Computed redesign of a 70-residue minibinder against a PadR family transcriptional regulator

The target is a PadR family transcriptional regulator from Planctomycetota, and the sequence used may be only one domain of it.

Target sequence: MARRPAFDLIHGATDLLVLSILADGRAYGYAITKQLAARSEGAVRLTPGVLYPLLHKLEKQGLLLSSWETVQAEGNEDGRGRKRKWYRLSAKGRRRLEQRAAAHRAYQAVIESFLPRPKEEAG

Starting binder: MRLFTDEEIGNFMDRIEEYNFEGKKDKLIKLILKNIDYLSPEYRKYFIQYLRQNYPEGDKEIQKVIKKLQ

The predicted pose of the binder on its target:
């Protein structure tokens, strides 16, 4: 608990992680924030203020599709169901994710081939 | 009164974007003004930029909201 390292996300890696979350199913903005934190055990925390502009950028690039769907029947001021903006990968987004993941794995394999073997018990 | 939690700000952003998508400018303005005190300086900056991206600079109603966010 006291020794968990924080991660600085590498520039460009944030979009890969968001695409990866959406490969598992559609989600709305705050749900993506929660899933990033849960999957990374807190190491990846994007505030909505950072995440929402990224979602808009990815949508503008054609990597995400969105739809407005009613998900709450109560709790709004007019007694109407609320709509949320749901995101999912487009076909282009899925291909981009696959390409980026493959490139990342290839890069990691090259790097690992030069590194000493990890010493998990040395610590 | 205290600032929005992450869940609350996410829901707030969703509501603003919904009103913008539906062309309900008056409701969008009222919702921002009603909740200004819950927004941190960082989120006030976010909504200033959001309004500038979605409305022309000549929109006097929107410019008044921007001034209150500052």
């Amino acid at each position: 608990m006291a020794r968990r390292p924080a991660f600085d996300l590498i520039h460009g890696a944030t979009d890969l992680l968001v695409l990866s979350i959406l490969a598992d199913g559609r989600a709305y903005g705050y749900a993506i924030t929660k899933q990033l934190a849960a999957r990374s055990e807190g190491a990846v925390r994007l505030t909505p203020g950072v995440l929402y502009p990224l979602l808009h950028k990815l949508e503008k690039q054609g990597l995400l599709l969105s739809s407005w769907e009613t998900v709450q029947a109560e709790g709004n001021e007019d007694g109407r169901g609320r709509k949320r903006k749901w995101y999912r990968l487009s076909a282009k987004g899925r291909r981009r994710l696959e390409q980026r993941a493959a490139a990342h794995r290839a890069y990691q394999a090259v790097i690992e081939s030069f590194l000493p073997r990890p010493k998990e018990e040395a610590g | 009164m205290r600032l929005f939690t992450d869940e609350e700000i996410g829901n707030f952003m969703d509501r603003i974007e919904e009103y913008n998508f539906e062309g309900k400018k008056d409701k969008l303005i009222k919702l921002i003004l009603k909740n200004i005190d819950y927004l941190s300086p960082e989120y006030r900056k976010y909504f200033i930029q959001y309004l500038r991206q979605n409305y022309p600079e000549g929109d006097k109603e929107i410019q008044k909201v921007i001034k209150k966010l500052q």

The starting binder is modelled with two of its helices on the target. Helix 1 supplies most of the contacts. Its Glu7, Ile9 and Met13 lie against target Tyr30, Pro48 and Tyr52, and the Gly10 backbone hydrogen-bonds to Tyr52. Further along, Asp14, Glu17, Glu18, Phe21 and Glu22 meet a target strand carrying Trp68, Lys83, Arg84 and Lys85. Helix 3 adds Tyr43 and Tyr46, which rest on target Gly49, with Tyr46 also reaching Pro53. Helix 2 makes no steady contact. Structures and outcomes alike are computed, not measured: each binding change reflects how a structure prediction model rates that variant's interface. Each candidate is built on the template, the best design so far.

The first candidate carries Asn11→Gln/Asp14→Glu/Arg15→Lys/Tyr46→His. In helix 1, Asn11 only grazes target Arg84, Asp14 hydrogen-bonds to Tyr52 and forms a salt bridge with Arg84, and Arg15 lies against Arg82, a like charge. In helix 3, Tyr46 covers Gly49 and Pro53. Following these swaps, the binder is predicted to bind the target far less tightly, and the template stands. No reliable placement emerges, so the new contacts are unknown. One possible reason is that histidine, smaller and more polar than tyrosine, covers Gly49 and Pro53 less well.

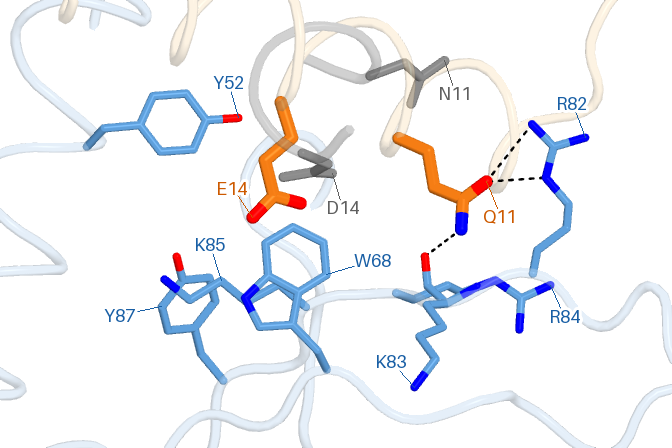
Binder Asp14→Glu and Asn11→Gln near target Tyr52, Trp68 and Arg84, with the old side chains gray, the new ones orange and the target's residues blue. These views use one predicted model apiece and draw its polar contacts as dashes; only those that persist from model to model count as bonds in the text.

The next candidate combines Asn11→Trp/Glu18→Arg/Phe21→Pro/Lys27→Ile. Glu18 lies against target Trp68 and Lys83 and hydrogen-bonds to the Lys83 backbone; Phe21 also covers Trp68. Lys27, in helix 2, has no steady contact. Our calculations indicate that the set strongly disfavors complex formation, so the template is unchanged. The model does not settle on a docked arrangement. Proline commonly disrupts helices, and position 21 is within helix 1, which may be part of the cause.

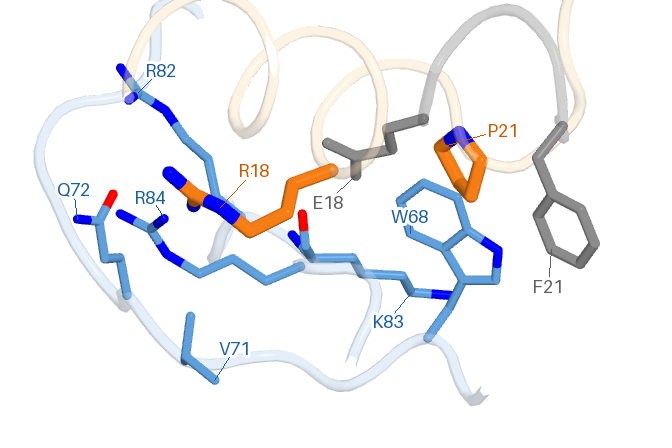
Binder Glu18→Arg and Phe21→Pro, laid onto the earlier design's pose, near target Trp68, Lys83 and Arg84.

Gly10→Lys/Glu17→Gly/Lys27→Met follows. The Gly10 backbone hydrogen-bonds to target Tyr52, while Glu17 hydrogen-bonds to His56, packs against Trp68 and pairs with Lys85. Lys27 remains outside the interface. Relative to the template, the predicted affinity of this candidate is greatly lowered, and it is set aside. Its contacts cannot be read with confidence. Glycine has no side chain with which to replace Glu17's packing or charge, a likely contributor.

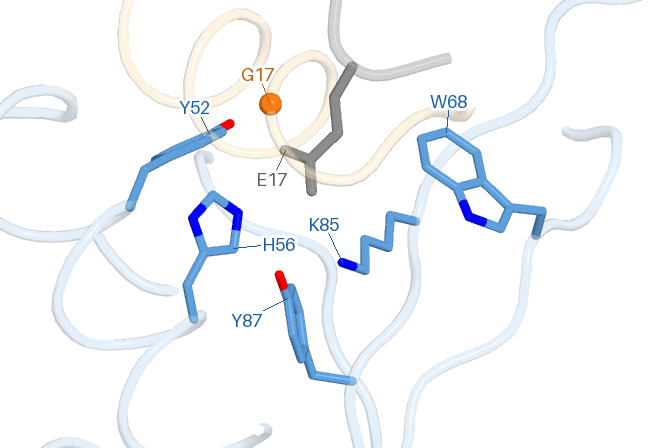
Binder Glu17→Gly, laid onto the earlier design's pose, near target His56, Trp68 and Lys85.

Another candidate brings Asp6→Asn/Phe21→Tyr/Glu22→Asp/Tyr43→Met. Asp6 makes slight contact with target Tyr30, Arg45 and Pro48; Phe21 covers Trp68; Glu22 pairs with Lys83; Tyr43 rests on Gly49. On the matter of these swaps, predicted binding suffers, plainly though not as severely as in the candidates above. The template is kept. The docked pose is uncertain, but methionine's lack of an aromatic ring may weaken the contact at Gly49.

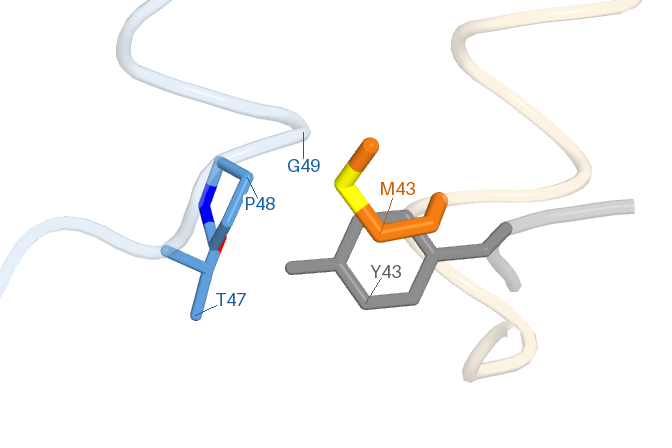
Binder Tyr43→Met near target Thr47, Pro48 and Gly49.

With Glu7→Arg/Asp14→Asn/Glu17→Arg/Tyr46→Phe, the changes span both contacting helices. Glu7 touches target Tyr30, Asp14 pairs with Arg84, Glu17 pairs with Lys85, and Tyr46 covers Gly49 and Pro53. In this variant, the modelled interaction is greatly weakened, and the template stays. No dependable pose is available. The likely problem is charge: two acids facing basic target residues are lost, and one becomes basic itself.

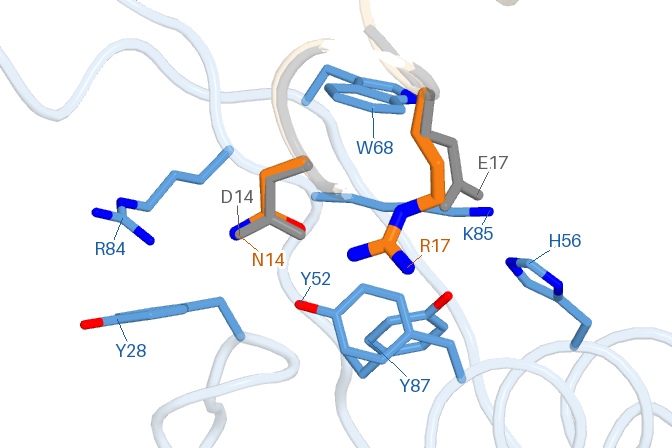
Binder Glu17→Arg and Asp14→Asn, laid onto the earlier design's pose, near target Trp68, Arg84 and Lys85.

Consider Gly10→Leu/Glu17→Ile/Lys34→Asn/Tyr43→Asn. The first two positions hold the backbone bond to target Tyr52 and the contacts with His56, Trp68 and Lys85. Lys34, in helix 2, is free of the target, and Tyr43 sits on Gly49. This combination is predicted to worsen binding by a wide margin and is not carried forward. The interface is unresolved. Asparagine offers much less surface than tyrosine at Gly49, which may matter here.

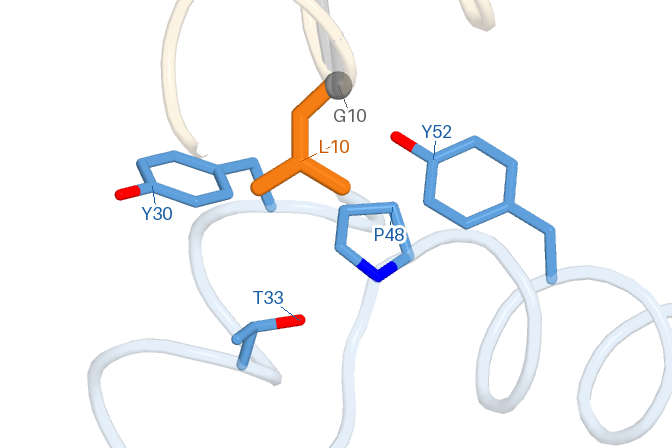
Binder Gly10→Leu, laid onto the earlier design's pose, near target Tyr30, Pro48 and Tyr52.

Met13→Val/Asp14→Val/Phe21→Tyr/Lys34→Asn comes next. Met13 packs against target Pro48 and Tyr52, Asp14 bonds to Tyr52 and Arg84, and Phe21 covers Trp68; Lys34 touches nothing on the target. Following these swaps, the binder is expected to bind far less tightly, leaving the template in place. The model offers no trustworthy contacts. Uncharged valine cannot form Asp14's salt bridge with Arg84, a plausible part of the loss.

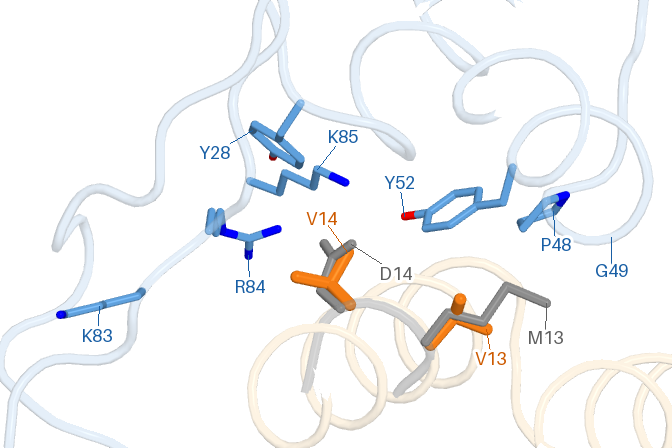
Binder Asp14→Val and Met13→Val, laid onto the earlier design's pose, near target Pro48, Tyr52 and Arg84.

The following candidate has Ile9→Leu/Glu18→Asp/Phe21→Arg/Tyr46→Glu. Ile9 lies on target Pro48, Glu18 engages Trp68 and Lys83, Phe21 covers Trp68, and Tyr46 covers Gly49 and Pro53. Our calculations indicate that these swaps disfavor complex formation, a plain loss rather than a drastic one, so the template holds. The new contacts are unclear. Arginine at position 21 probably sits poorly beside the target's basic strand.

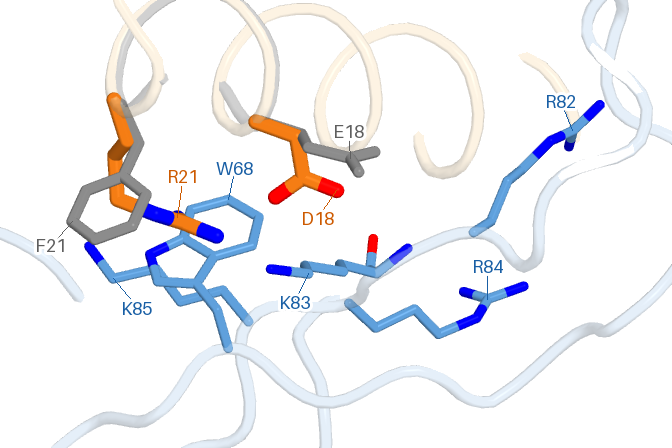
Binder Glu18→Asp and Phe21→Arg, laid onto the earlier design's pose, near target Trp68, Lys83 and Lys85.

Ile9→Met/Gly10→His/Met13→Ile/Glu18→Gln changes four helix 1 positions. The old residues contact target Pro48, Tyr52, Trp68 and Lys83, with Gly10 contributing only its backbone. Relative to the template, the predicted affinity of this binder is raised, and it becomes the new template. His10 now packs against Tyr30, Pro48 and Tyr52 and hydrogen-bonds to Tyr52. Gln18 bonds to the backbones of Gly81 and Lys83, while Asp14 loses its bond to Tyr52. The added aromatic surface at position 10 may help, though the swaps are not separated.

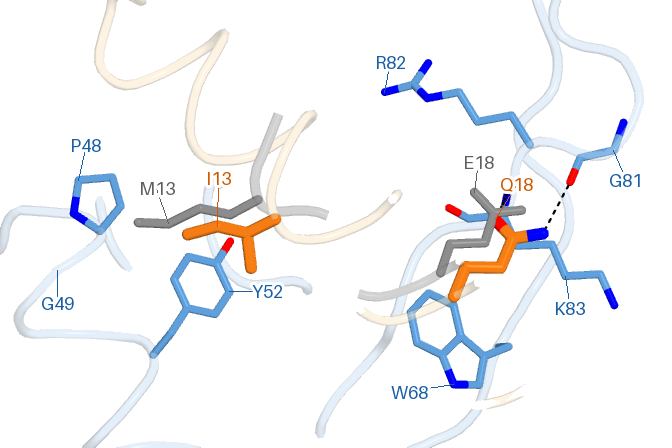
Binder Glu18→Gln and Met13→Ile near target Pro48, Tyr52, Trp68 and Lys83.

On this template, Glu17→Ile/Asn20→Arg/Gln53→Glu alters one contacting residue: Glu17, which bonds to target His56, packs against Trp68 and pairs with Lys85. Asn20 and Gln53 stand clear of the target. On the matter of these swaps, predicted binding suffers badly, and the template is retained. Ile17 keeps only the Trp68 contact. Elsewhere, Asn11 gains a bond to Arg84, but Met9 loses Pro48 and Tyr46 loses Tyr52. These changes do not clearly explain so large a drop.

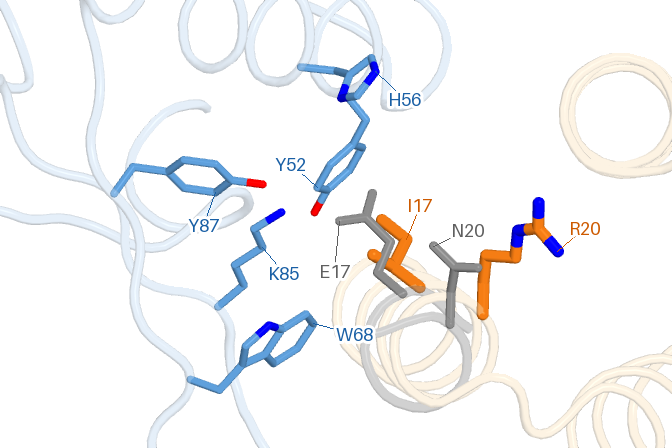
Binder Glu17→Ile and Asn20→Arg near target His56, Trp68 and Lys85.

Met9→Phe/His10→Val/Glu17→Gln/Gln18→Val returns to helix 1. Met9 lies on target Pro48; His10 engages Tyr30, Pro48 and Tyr52; Glu17 pairs with Lys85; Gln18 bonds to the Gly81 and Lys83 backbones. In this variant, the predicted interaction is greatly weakened, so the template does not change. Its placement is too uncertain to list contacts. Valine's side chain cannot hydrogen-bond as glutamine's does, which may cost binding at position 18.

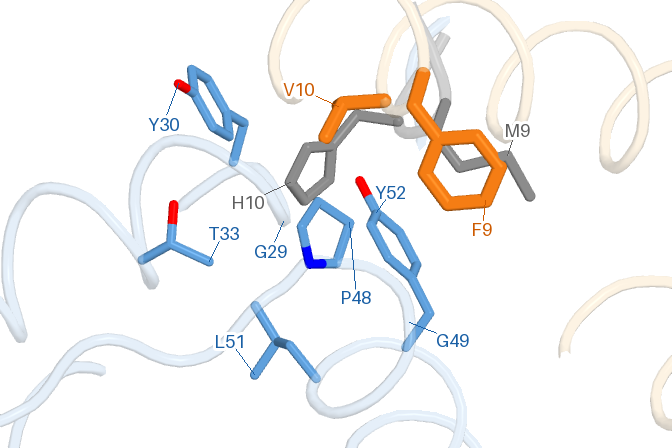
Binder His10→Val and Met9→Phe near target Tyr30, Pro48 and Tyr52.

Asp14→Glu/Phe21→Glu/Leu31→Ala is built on the same template. There, Asp14 has only marginal contact with target Tyr52, Trp68 and Arg84; Phe21 covers Trp68; and Leu31, in helix 2, is clear of the target. This set is predicted to improve binding and becomes the template. Glu14 forms a salt bridge with Arg84 and bonds to the Lys85 backbone. Glu21 pairs with Lys85 and hydrogen-bonds to Trp68 while still packing there. Acids opposite basic residues are a likely reason, although the swaps came together.

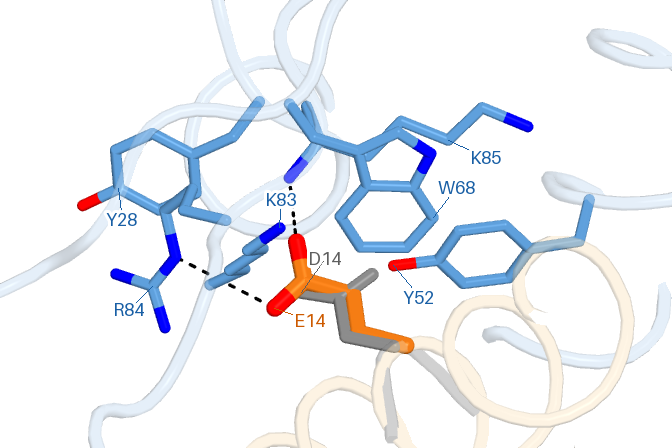
Binder Asp14→Glu near target Tyr52, Trp68, Arg84 and Lys85.

Now consider Asn11→Glu/Glu14→Ile/Arg15→Leu/Tyr46→Glu. Asn11 bonds to target Arg84, Glu14 pairs with it, Arg15 has no steady contact, and Tyr46 packs against Tyr52 and Pro53. Following these swaps, the binder is predicted to bind far less tightly, and it is dropped. Glu11 loses its target contact, Ile14 packs against Tyr52, Trp68 and Lys85, and Glu46 reaches only Gly49. Isoleucine cannot replace the charge pairing with Arg84, probably one cost among several.

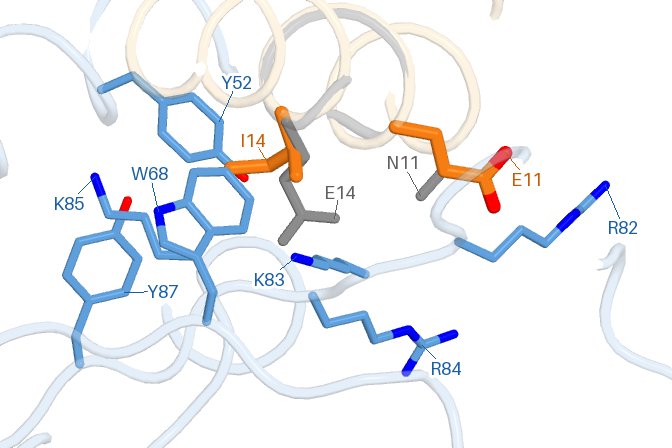
Binder Glu14→Ile and Asn11→Glu near target Tyr52, Trp68, Arg84 and Lys85.

Thr5→Asn/Asn20→Arg/Gln49→Arg/Pro56→Asp lies wholly outside the contact surface, with positions 5 and 56 in loops, 20 in helix 1 and 49 in helix 3. Our calculations indicate that these swaps favor complex formation, and they enter the template. None of the new residues steadily touches the target. Tyr43 gains packing on Gly49 and a bond to its backbone, whereas Glu17 loses His56 and Tyr46 loses Tyr52. The contacts do not explain the gain.

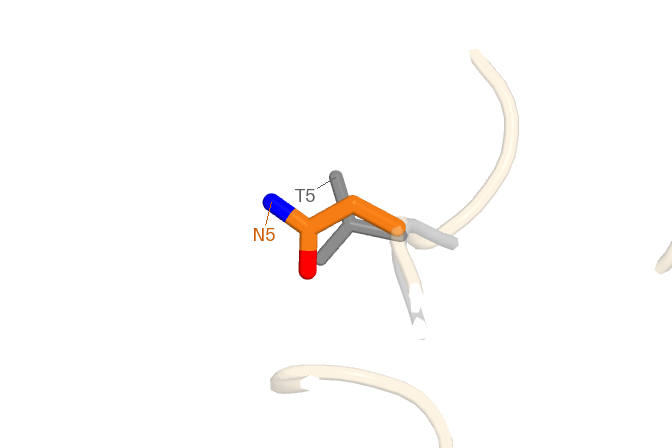
Binder Thr5→Asn, with no target residue close enough to be drawn.

Glu17→Ile/Tyr19→Phe/Tyr38→Lys includes one interface position. Glu17 packs against target Trp68 and pairs with Lys85; Tyr19 in helix 1 and Tyr38 in helix 2 have no steady contact. Relative to the template, the predicted affinity is neither clearly raised nor lowered, and the template is kept. Ile17 retains Trp68 but loses the salt bridge. Its nonpolar packing may offset the missing charge.

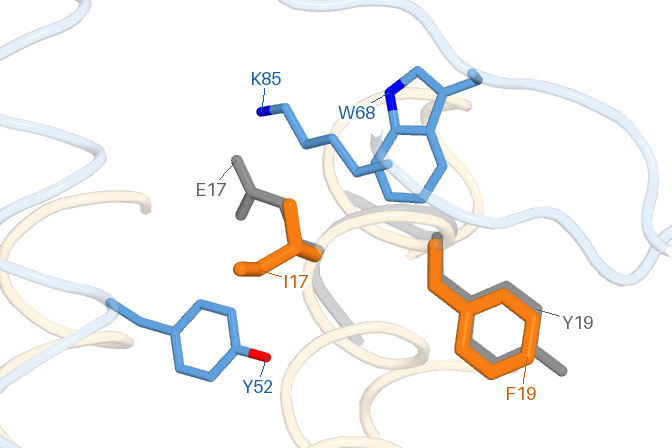
Binder Glu17→Ile and Tyr19→Phe near target Tyr52, Trp68 and Lys85.

The candidate Glu14→Leu/Glu21→Val/Tyr43→Thr changes three contacting residues. Glu14 pairs with target Arg84, Glu21 pairs with Lys85 and bonds to Trp68, and Tyr43 packs against Pro48 and Gly49 and bonds to the Gly49 backbone. On the matter of these swaps, predicted binding suffers severely, and the template stands. Leu14 and Val21 retain only Trp68, while Thr43 has little more than a trace of contact with Gly49. Glu42 gains a bond to Thr47, but the loss of two acids and an aromatic ring probably outweighs it.

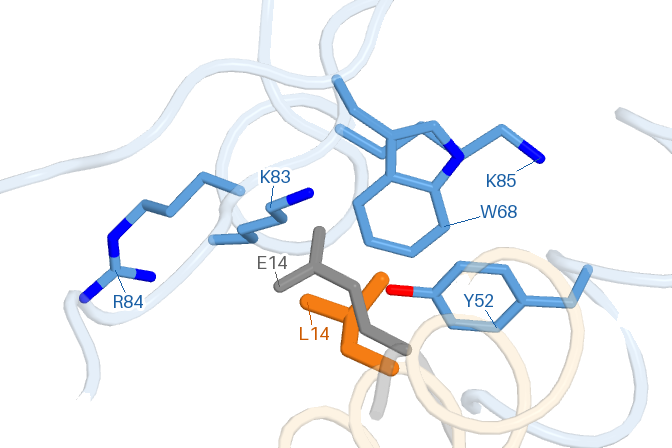
Binder Glu14→Leu near target Trp68, Arg84 and Lys85.

The overall best design is therefore the template formed by the Thr5→Asn/Asn20→Arg/Gln49→Arg/Pro56→Asp candidate, which also carries the two earlier sets of accepted swaps. Its predicted binding is far better than that of the starting binder, with a confidently modelled interface.

Final binder: MRLFNDEEMHNFIERIEQYREEGKKDKLIKAILKNIDYLSPEYRKYFIRYLRQNYDEGDKEIQKVIKKLQ

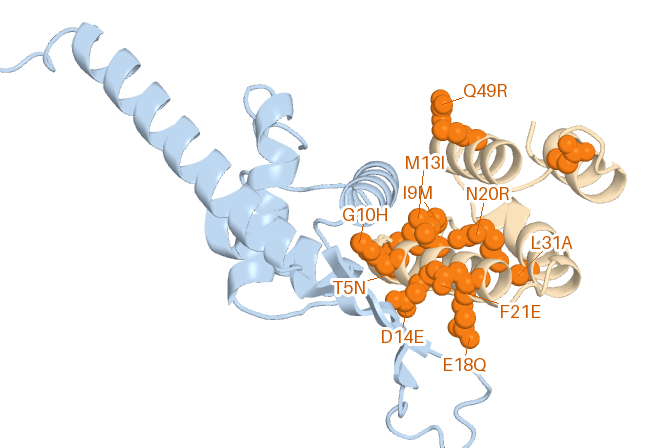
The whole final complex, with the target pale blue, the binder pale orange and the side chains that differ from the start shown as orange spheres.

The predictions favor a binder whose helix 1 offers acids to the target's basic strand: Glu14 for Arg84, Glu21 for Lys85 and Glu22 for Lys83. Uncharged replacements at position 14 appear only in losing sets. Position 17 is more tolerant: glutamate pairs with Lys85, yet isoleucine is neutral in one set and part of a large loss in another. At position 18, glutamine is favored for bonding to the Gly81 and Lys83 backbones; arginine, aspartate and valine all occur in losing sets.

Near Tyr30, Pro48 and Tyr52, the favored surface is Met9, His10 and Ile13. On helix 3, Tyr43 and Tyr46 are best kept as broad aromatic residues over Gly49 and its neighbors, since every replacement tried there falls in a losing set, even phenylalanine at 46. The predictions advise against basic residues facing the basic strand, proline within helix 1, and small or polar substitutes for the helix 3 tyrosines. Most of these swaps were tested in combination, so their separate effects remain uncertain.